Designing a minibinder against a heme-binding protein

The target is a heme-binding protein with this sequence: MSDLKVVPFQKPSHHNLDNDQVIRLLKQALERAENGGCHSVAVIQLDDEGNAIDCWHNGGRPYVMVGAMESLKTDFIHAHIERR

The starting binder has this sequence: GREELERILEREREEGRREFEEIVERYGLEDEGLKRFFARQLDDNFDSMASLARYFLEERGEELDLEEYREGAQVHLDVLEKLIKEIVENQ

Co-folded model of the target and the binder:
């Protein structure tokens, strides 16, 4: 397996700025999981080709997981009603 | 059985609707369009949870875990309350 050396800083394009936000949020989620207290997770990622990529782990609380996913949907849709 | 499950599911939905109405009254949300939007979101969550409960009973023989079912409803209601409070306080 080769070891790749990546240039430490690249000037962002529009695509890089969106991806930077995705990375930031995923790092925050990872940190919360590493600090403990998480038993369930659901992730949806949209790529530049229009694919929806999902993964999840349910720690045995499926109704709470449904409620959490619905809460995210409600929050997201409401944010777009009020802000555009 | 299935008939008892359906009675429980309907009871829990009605309790959730009542709690939602109390939240609307508590904060004084007046926008009818937003009230309809949030009421639909409440029903969507109950529809999804009910589908899962029916599957567990019919395909796995598992009785409803009512405590967790209520927690699923409450997680969503808490977000509805937070959003409603923010809407009214920012008007």
């Amino acid at each position: 397996m080769s070891d790749l050396k990546v240039v430490p800083f690249q000037k962002p394009s529009h695509h890089n700025l969106d991806n930077d936000q995705v990375i930031r949020l995923l790092k925050q989620a990872l940190e919360r999981a590493e600090n403990g207290g998480c038993h369930s997770v659901a992730v949806i990622q949209l790529d530049d080709e229009g694919n929806a990529i999902d993964c999840w782990h349910n720690g045995g609380r499926p109704y709470v997981m449904v409620g959490a996913m619905e809460s995210l949907k409600t929050d997201f849709i409401h944010a777009h009603i009020e802000r555009r | 059985g299935r008939e008892e499950l359906e009675r429980i599911l309907e009871r829990e939905r009605e309790e959730g609707r009542r709690e939602f109405e109390e939240i609307v009254e508590r904060y004084g949300l007046e926008d009818e369009g937003l009230k309809r939007f949030f009421a639909r979101q409440l029903d969507d969550n109950f529809d999804s949870m009910a589908s899962l409960a029916r599957y567990f009973l019919e395909e796995r023989g598992e009785e409803l875990d009512l405590e967790e079912y209520r927690e699923g409803a409450q997680v969503h209601l808490d977000v509805l309350e937070k959003l409603i409070k923010e809407i009214v306080e920012n008007q």

Every structure and every effect on binding described here comes from computation, not from experiment.

Could the swap E30K give the binder a tighter hold on the target? No, the predicted hold stays similar. The binder's Glu30 sits in a loop with no lasting contact with the target, and lysine finds none either, which probably explains why reversing the charge matters so little. The starting design remains the incumbent, the best so far and the base for the next mutant.

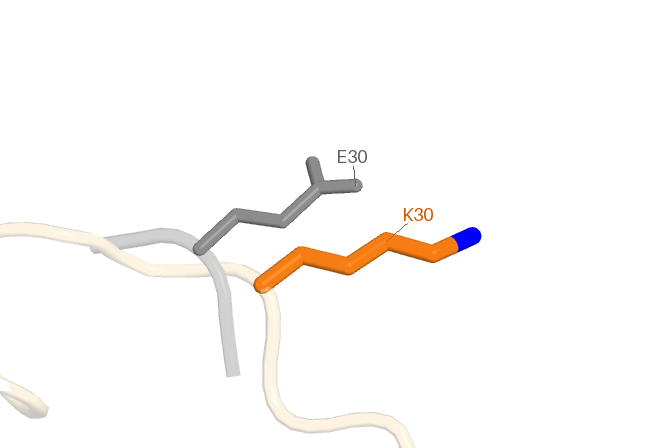
E30K has no target residue near enough to draw; close-ups show old side chains in gray, new ones in orange and target residues in blue. In every panel, a dashed line is a polar contact in that particular model; a bond that most other predictions lack is treated as absent in the text.

Does V79K make the binder less effective at binding the target? No, it is predicted to be more effective. Val79, on the binder's third helix, rests against the target's Ser71. Lysine keeps that contact and also reaches the target's Asp75 to form a salt bridge. A long, positive side chain meeting an acidic one is the likely source of the gain. This mutant becomes the incumbent.

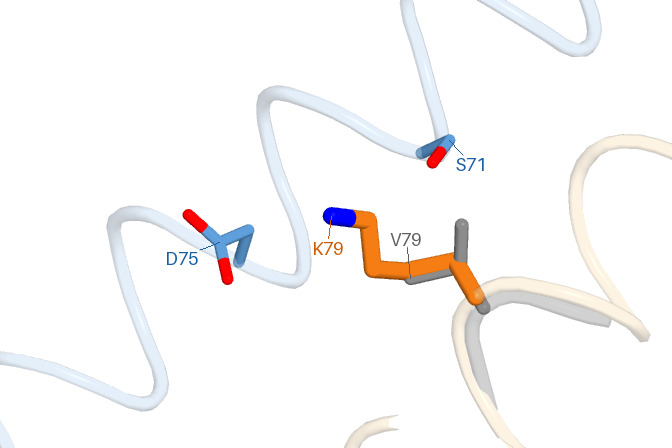
V79K with the target's Ser71 and Asp75.

Does Q41E leave binding unchanged? Yes, predicted binding is essentially unchanged. Gln41, on the binder's second helix, lies against the target's Thr74 and hydrogen-bonds to it. Glutamate does the same and adds a salt bridge to the target's Lys73, but it also brings negative charge near the target's Glu70. Attraction and repulsion may cancel, and the swap is not kept.

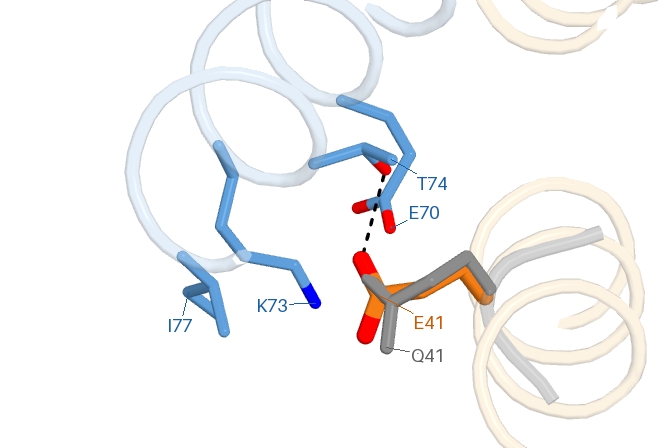
Q41E with the target's Glu70, Lys73, Thr74 and Ile77.

How does predicted affinity respond to Q41L? It falls. Leucine still touches the target's Thr74 but cannot hydrogen-bond to it. Nearby, the binder's Phe37 loses contact with the target's His78, and the binder's Phe38 with Thr74. Since glutamine and glutamate both serve, this position seems to prefer a polar side chain. Gln41 stays.

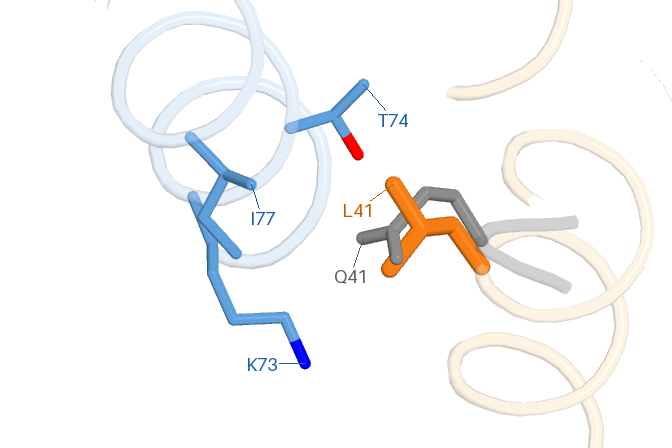
Q41L with the target's Lys73, Thr74 and Ile77.

If a mutant with D44N, L52M and I87T were built, would it beat the incumbent at binding? Most likely yes, according to the prediction. On the binder's second helix, Asn44 gives up aspartate's salt bridge to the target's Lys73, while Met52 keeps leucine's contacts with the target's Pro62 and Tyr63 and adds Val66. On the third helix, Thr87 hydrogen-bonds to the target's His78, where isoleucine only rested against it. The target's Thr74 gains contact with the binder's Leu83 but loses the binder's Phe38 and its hydrogen bond to Gln41. This mutant alone cannot show which swap helps, and all three pass into the new incumbent.

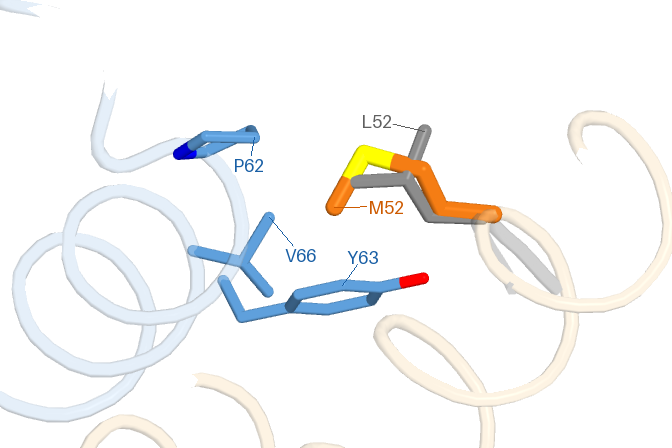
L52M with the target's Pro62, Tyr63 and Val66.

True or false: Y69M, K79N and Q91N together would cost the binder some of its binding. True, some predicted binding is lost. On the binder's third helix, Met69 meets the target's Tyr63 as tyrosine does, and at the end of the chain, Asn91 loses only a faint contact with the target's Glu82. The binder's Asn79 trades lysine's salt bridge to the target's Asp75 for a hydrogen bond, a plausible cause given the V79K result, though not isolated here. None of the swaps is kept.

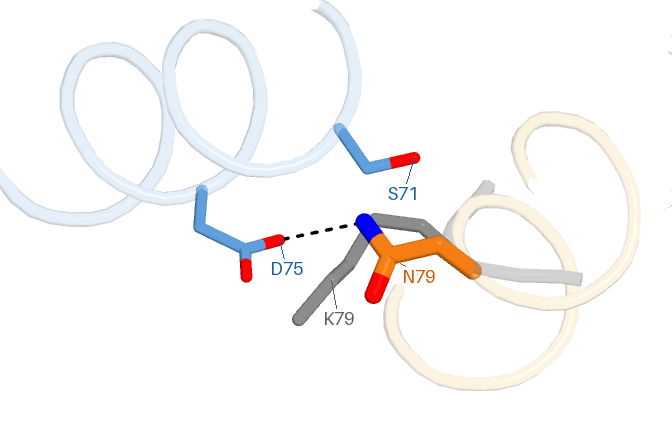
K79N with the target's Ser71 and Asp75.

Could M52L tighten the binder's hold on the target? No, the predicted hold stays similar. Restoring leucine drops the contact with the target's Val66 but keeps Pro62 and Tyr63, and the binder's Phe56 picks up a contact with Pro62. Either hydrophobic side chain seems adequate, which suggests that the earlier three-swap gain owes more to D44N, I87T or both than to L52M. The incumbent keeps Met52.

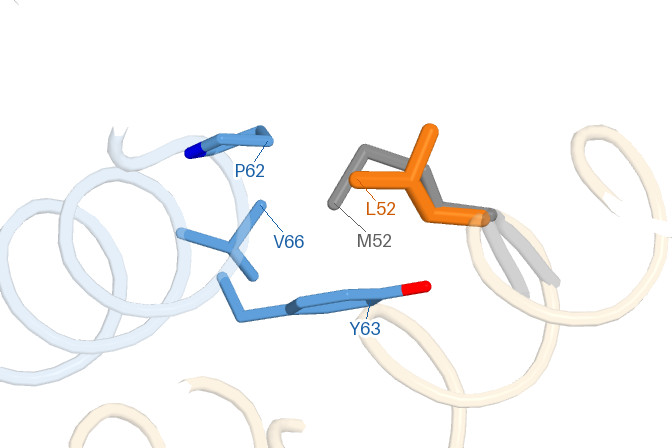
M52L with the target's Pro62, Tyr63 and Val66.

Do Q41L, F56Y and L83Y make the binder less effective? Yes, far less effective in the prediction. The binder's Leu41 stays against the target's Thr74, Tyr56 adds the target's Pro62, and Tyr83 adds a hydrogen bond to the target's Asp75. Yet the binder's Phe37, Ser48 and Val75 lose their respective contacts with the target's His78, Glu70 and Ala68. The bulkier Tyr83 may disturb the fit, and Q41L is already suspect. The incumbent stands.

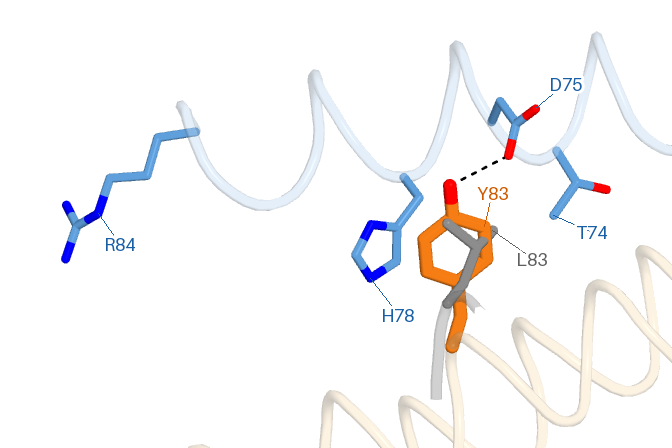
L83Y with the target's Thr74, Asp75, His78 and Arg84.

Do N44I, A53N and Y69D leave binding unchanged? No, predicted binding goes down sharply. Binder position 44 remains marginal. Asn53 gains a hydrogen bond to the target's Tyr63, but Asp69 hardly reaches that ring, which Tyr69 lies against, and the binder's Met49 loses it too. Tyr63 may favor nonpolar neighbors over these polar replacements. The swaps are dropped.

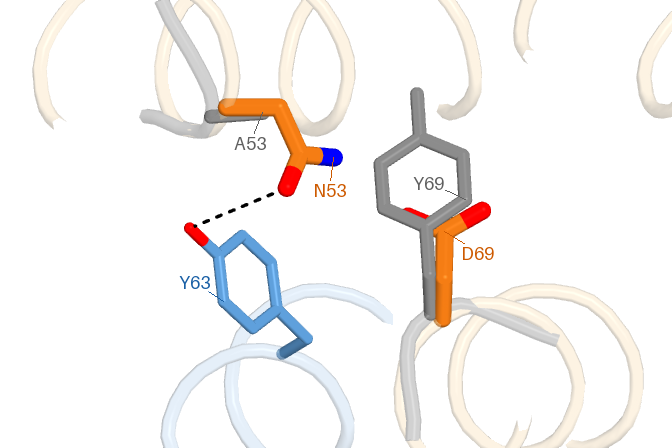
A53N and Y69D with the target's Tyr63.

What happens to predicted affinity with L64A, Y69E and L83V? It falls steeply. Shortening the binder's loop residue Leu64 to alanine nearly removes its contact with the target's Tyr63. Glu69 sets a charge against that ring, and the binder's Phe56 loses touch with it. Val83 keeps leucine's contacts with the target's Thr74 and His78. A poorer enclosure for Tyr63 is a reasonable explanation, and the incumbent stays.

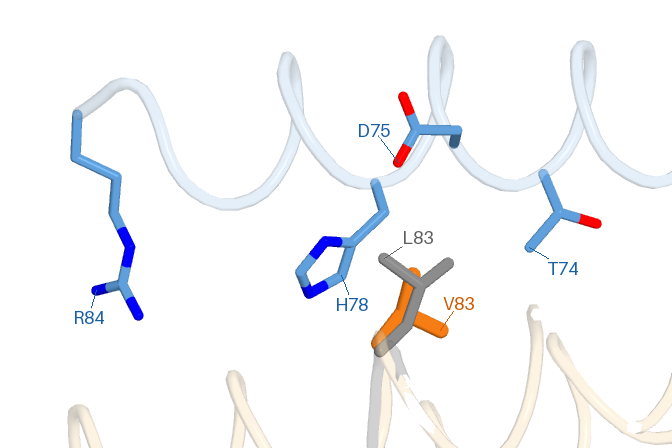
L83V with the target's Thr74, Asp75, His78 and Arg84.

Would an F56K mutant outdo the incumbent at binding? Probably not; they are predicted to be even. The binder's Phe56 leans on the target's Tyr63, whereas lysine only grazes it and Pro62. This part of the enclosure appears dispensable, but with no gain, Phe56 stays.

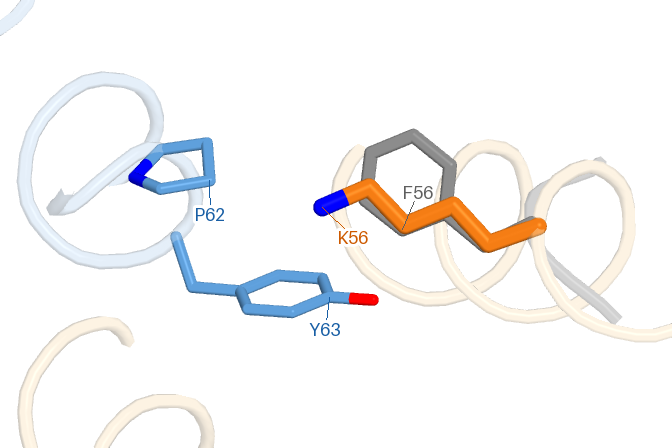
F56K with the target's Pro62 and Tyr63.

True or false: Q41H would cost some binding. False; computed binding is retained. The incumbent's Gln41 touches the target's Thr74 without a hydrogen bond, and histidine restores one. Another polar side chain is thus tolerated, though the bond itself seems to add little. The swap is not adopted.

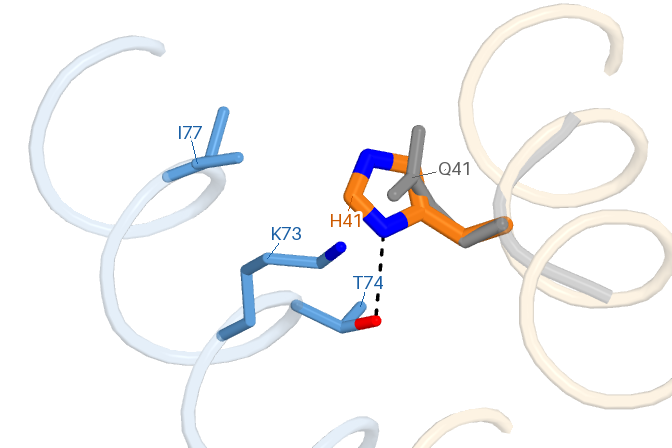
Q41H with the target's Lys73, Thr74 and Ile77.

Could F37L, Q41F and N45Y give a tighter hold? No, the modelled hold is far looser. The binder's Phe37 spans the target's Ile77, His78 and Ile81, while leucine merely brushes Ile81. Phe41 adds the target's Ile77, and Tyr45 its Val66 and Gly67, but the binder's Ser48 loses its hydrogen bond to the target's Glu70. The lost ring, the added bulk or both may be responsible. None is kept.

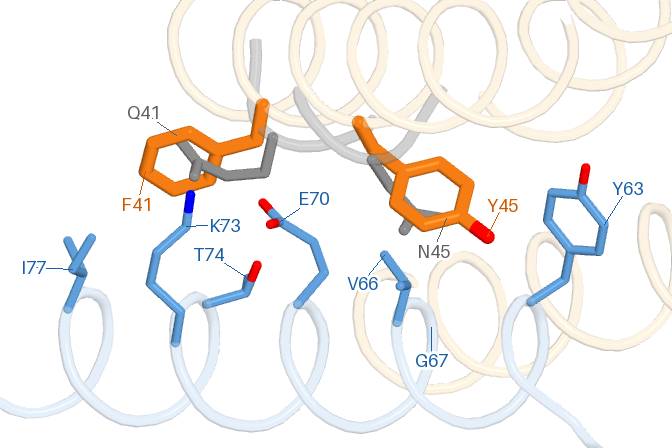
N45Y and Q41F with target residues including Val66, Gly67, Glu70, Thr74 and Ile77.

Does M49Q make the binder less effective? No, it is predicted to be equally effective. The binder's Met49 touches the target's Tyr63 and Val66, and glutamine keeps only Val66. A new contact between the binder's Glu71 and the target's Val64 may compensate. Met49 stays.

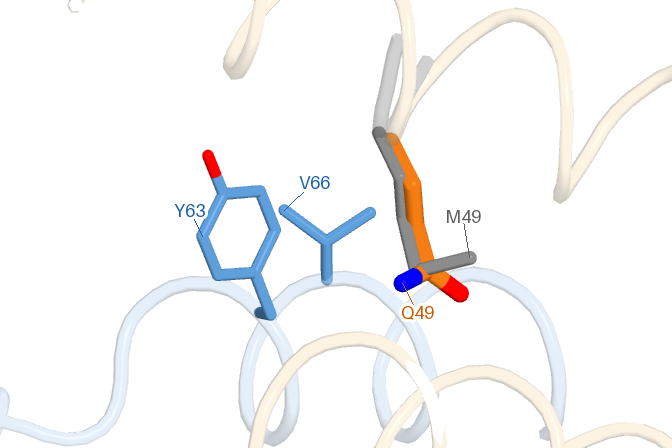
M49Q with the target's Tyr63 and Val66.

Does G72Q leave binding unchanged? No, predicted binding drops greatly. Gly72, on the binder's third helix, sits just within reach of the target's Tyr63, Val64 and Gly67. With glutamine, no reliable bound arrangement emerges, so there are no new contacts to read. There is probably no room for so long a side chain, and glycine stays.

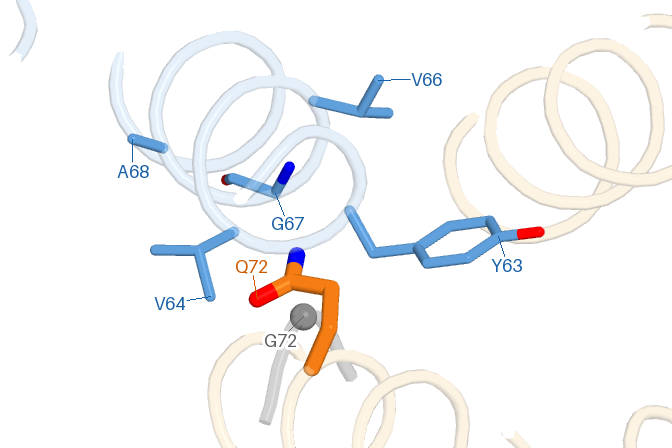
G72Q with the target's Tyr63, Val64, Val66, Gly67 and Ala68.

How does predicted affinity change with F37Y, Q41M and E68V? It falls. The binder's Tyr37 leaves the target's His78 and bonds to the backbone of Thr74, which Met41 still touches. Glu68, on the binder's third helix, hydrogen-bonds to the backbone of the target's Tyr63 and Val64. Valine cannot, and also loses the target's Pro62. That may be costly, though the swaps are not separated. All are dropped.

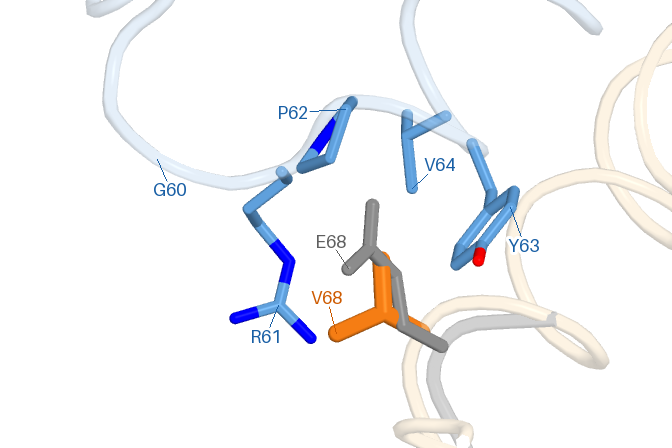
E68V with the target's Gly60, Arg61, Pro62, Tyr63 and Val64.

Would a mutant with L34M, N45V and E68K beat the incumbent? Probably not; it is predicted to fall far short. Binder position 34 remains peripheral, and Val45 still meets the target's Glu70. Lys68 replaces all of glutamate's contacts with a hydrogen bond to the backbone of the target's Gly60. A positive charge probably suits neither the target's Arg61 nor the start of its helix, where backbone amides favor an acid. The incumbent stands.

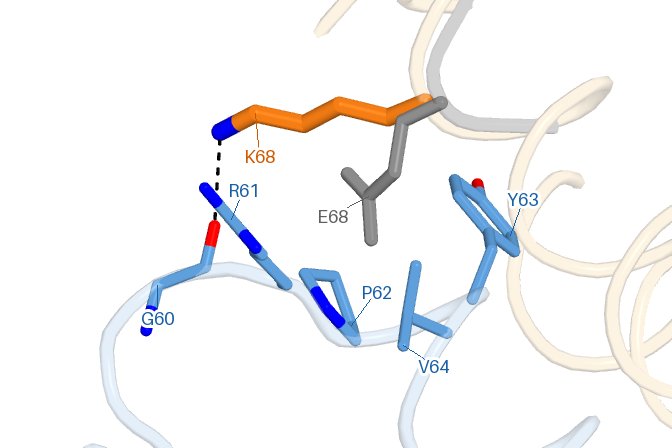
E68K with the target's Gly60, Arg61, Pro62, Tyr63 and Val64.

True or false: L34A, M49Q and L83Y would cost some binding. True, much predicted binding is lost. The binder's Ala34 makes no lasting contact, and Gln49, tolerated alone, bonds to the backbone of the target's Tyr63. Tyr83 bonds to the target's Asp75 but leaves Thr74, and the binder's Thr87 loses its bond to the target's His78. Suspicion again falls on tyrosine's bulk, though L34A is not excluded. None is kept.

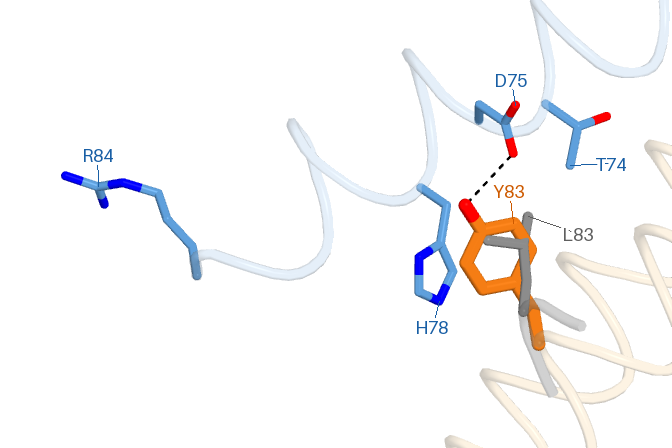
L83Y with the target's Thr74, Asp75, His78 and Arg84.

The best design carries D44N, L52M, V79K and I87T, and is predicted to bind far better than the start, with a confidently modelled interface. Its sequence is: GREELERILEREREEGRREFEEIVERYGLEDEGLKRFFARQLDNNFDSMASMARYFLEERGEELDLEEYREGAQVHLDKLEKLIKETVENQ

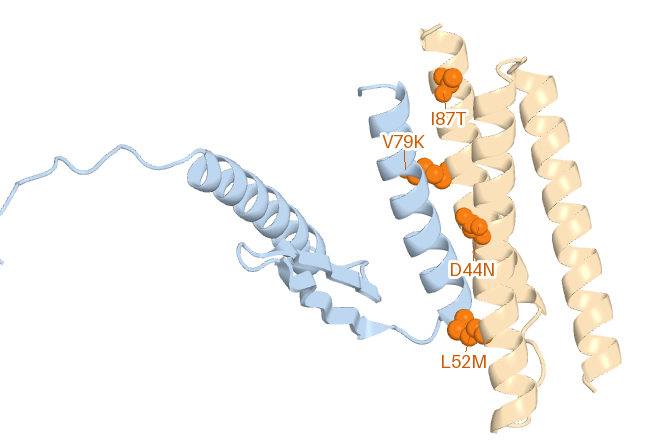
The final complex, with the target pale blue, the binder pale orange and side chains that differ from the start as orange spheres.

The predictions favor a binder that surrounds the target's Tyr63 with largely nonpolar side chains, notably Ala53, Leu64 and Tyr69, with more freedom at positions 49, 52 and 56. They favor Glu68 to meet the backbone at the start of the target's helix, tiny Gly72 where the chains come close, and Lys79 to pair with the target's Asp75. Around the target's Thr74 and His78, they favor a polar residue at binder position 41, aromatic Phe37, medium-sized Leu83 and possibly hydrogen-bonding Thr87. They disfavor a long side chain at 72 and leucine at 41. Less certainly, because the evidence comes from combined swaps, they also disfavor valine or lysine at 68, an acid at 69 and tyrosine at 83.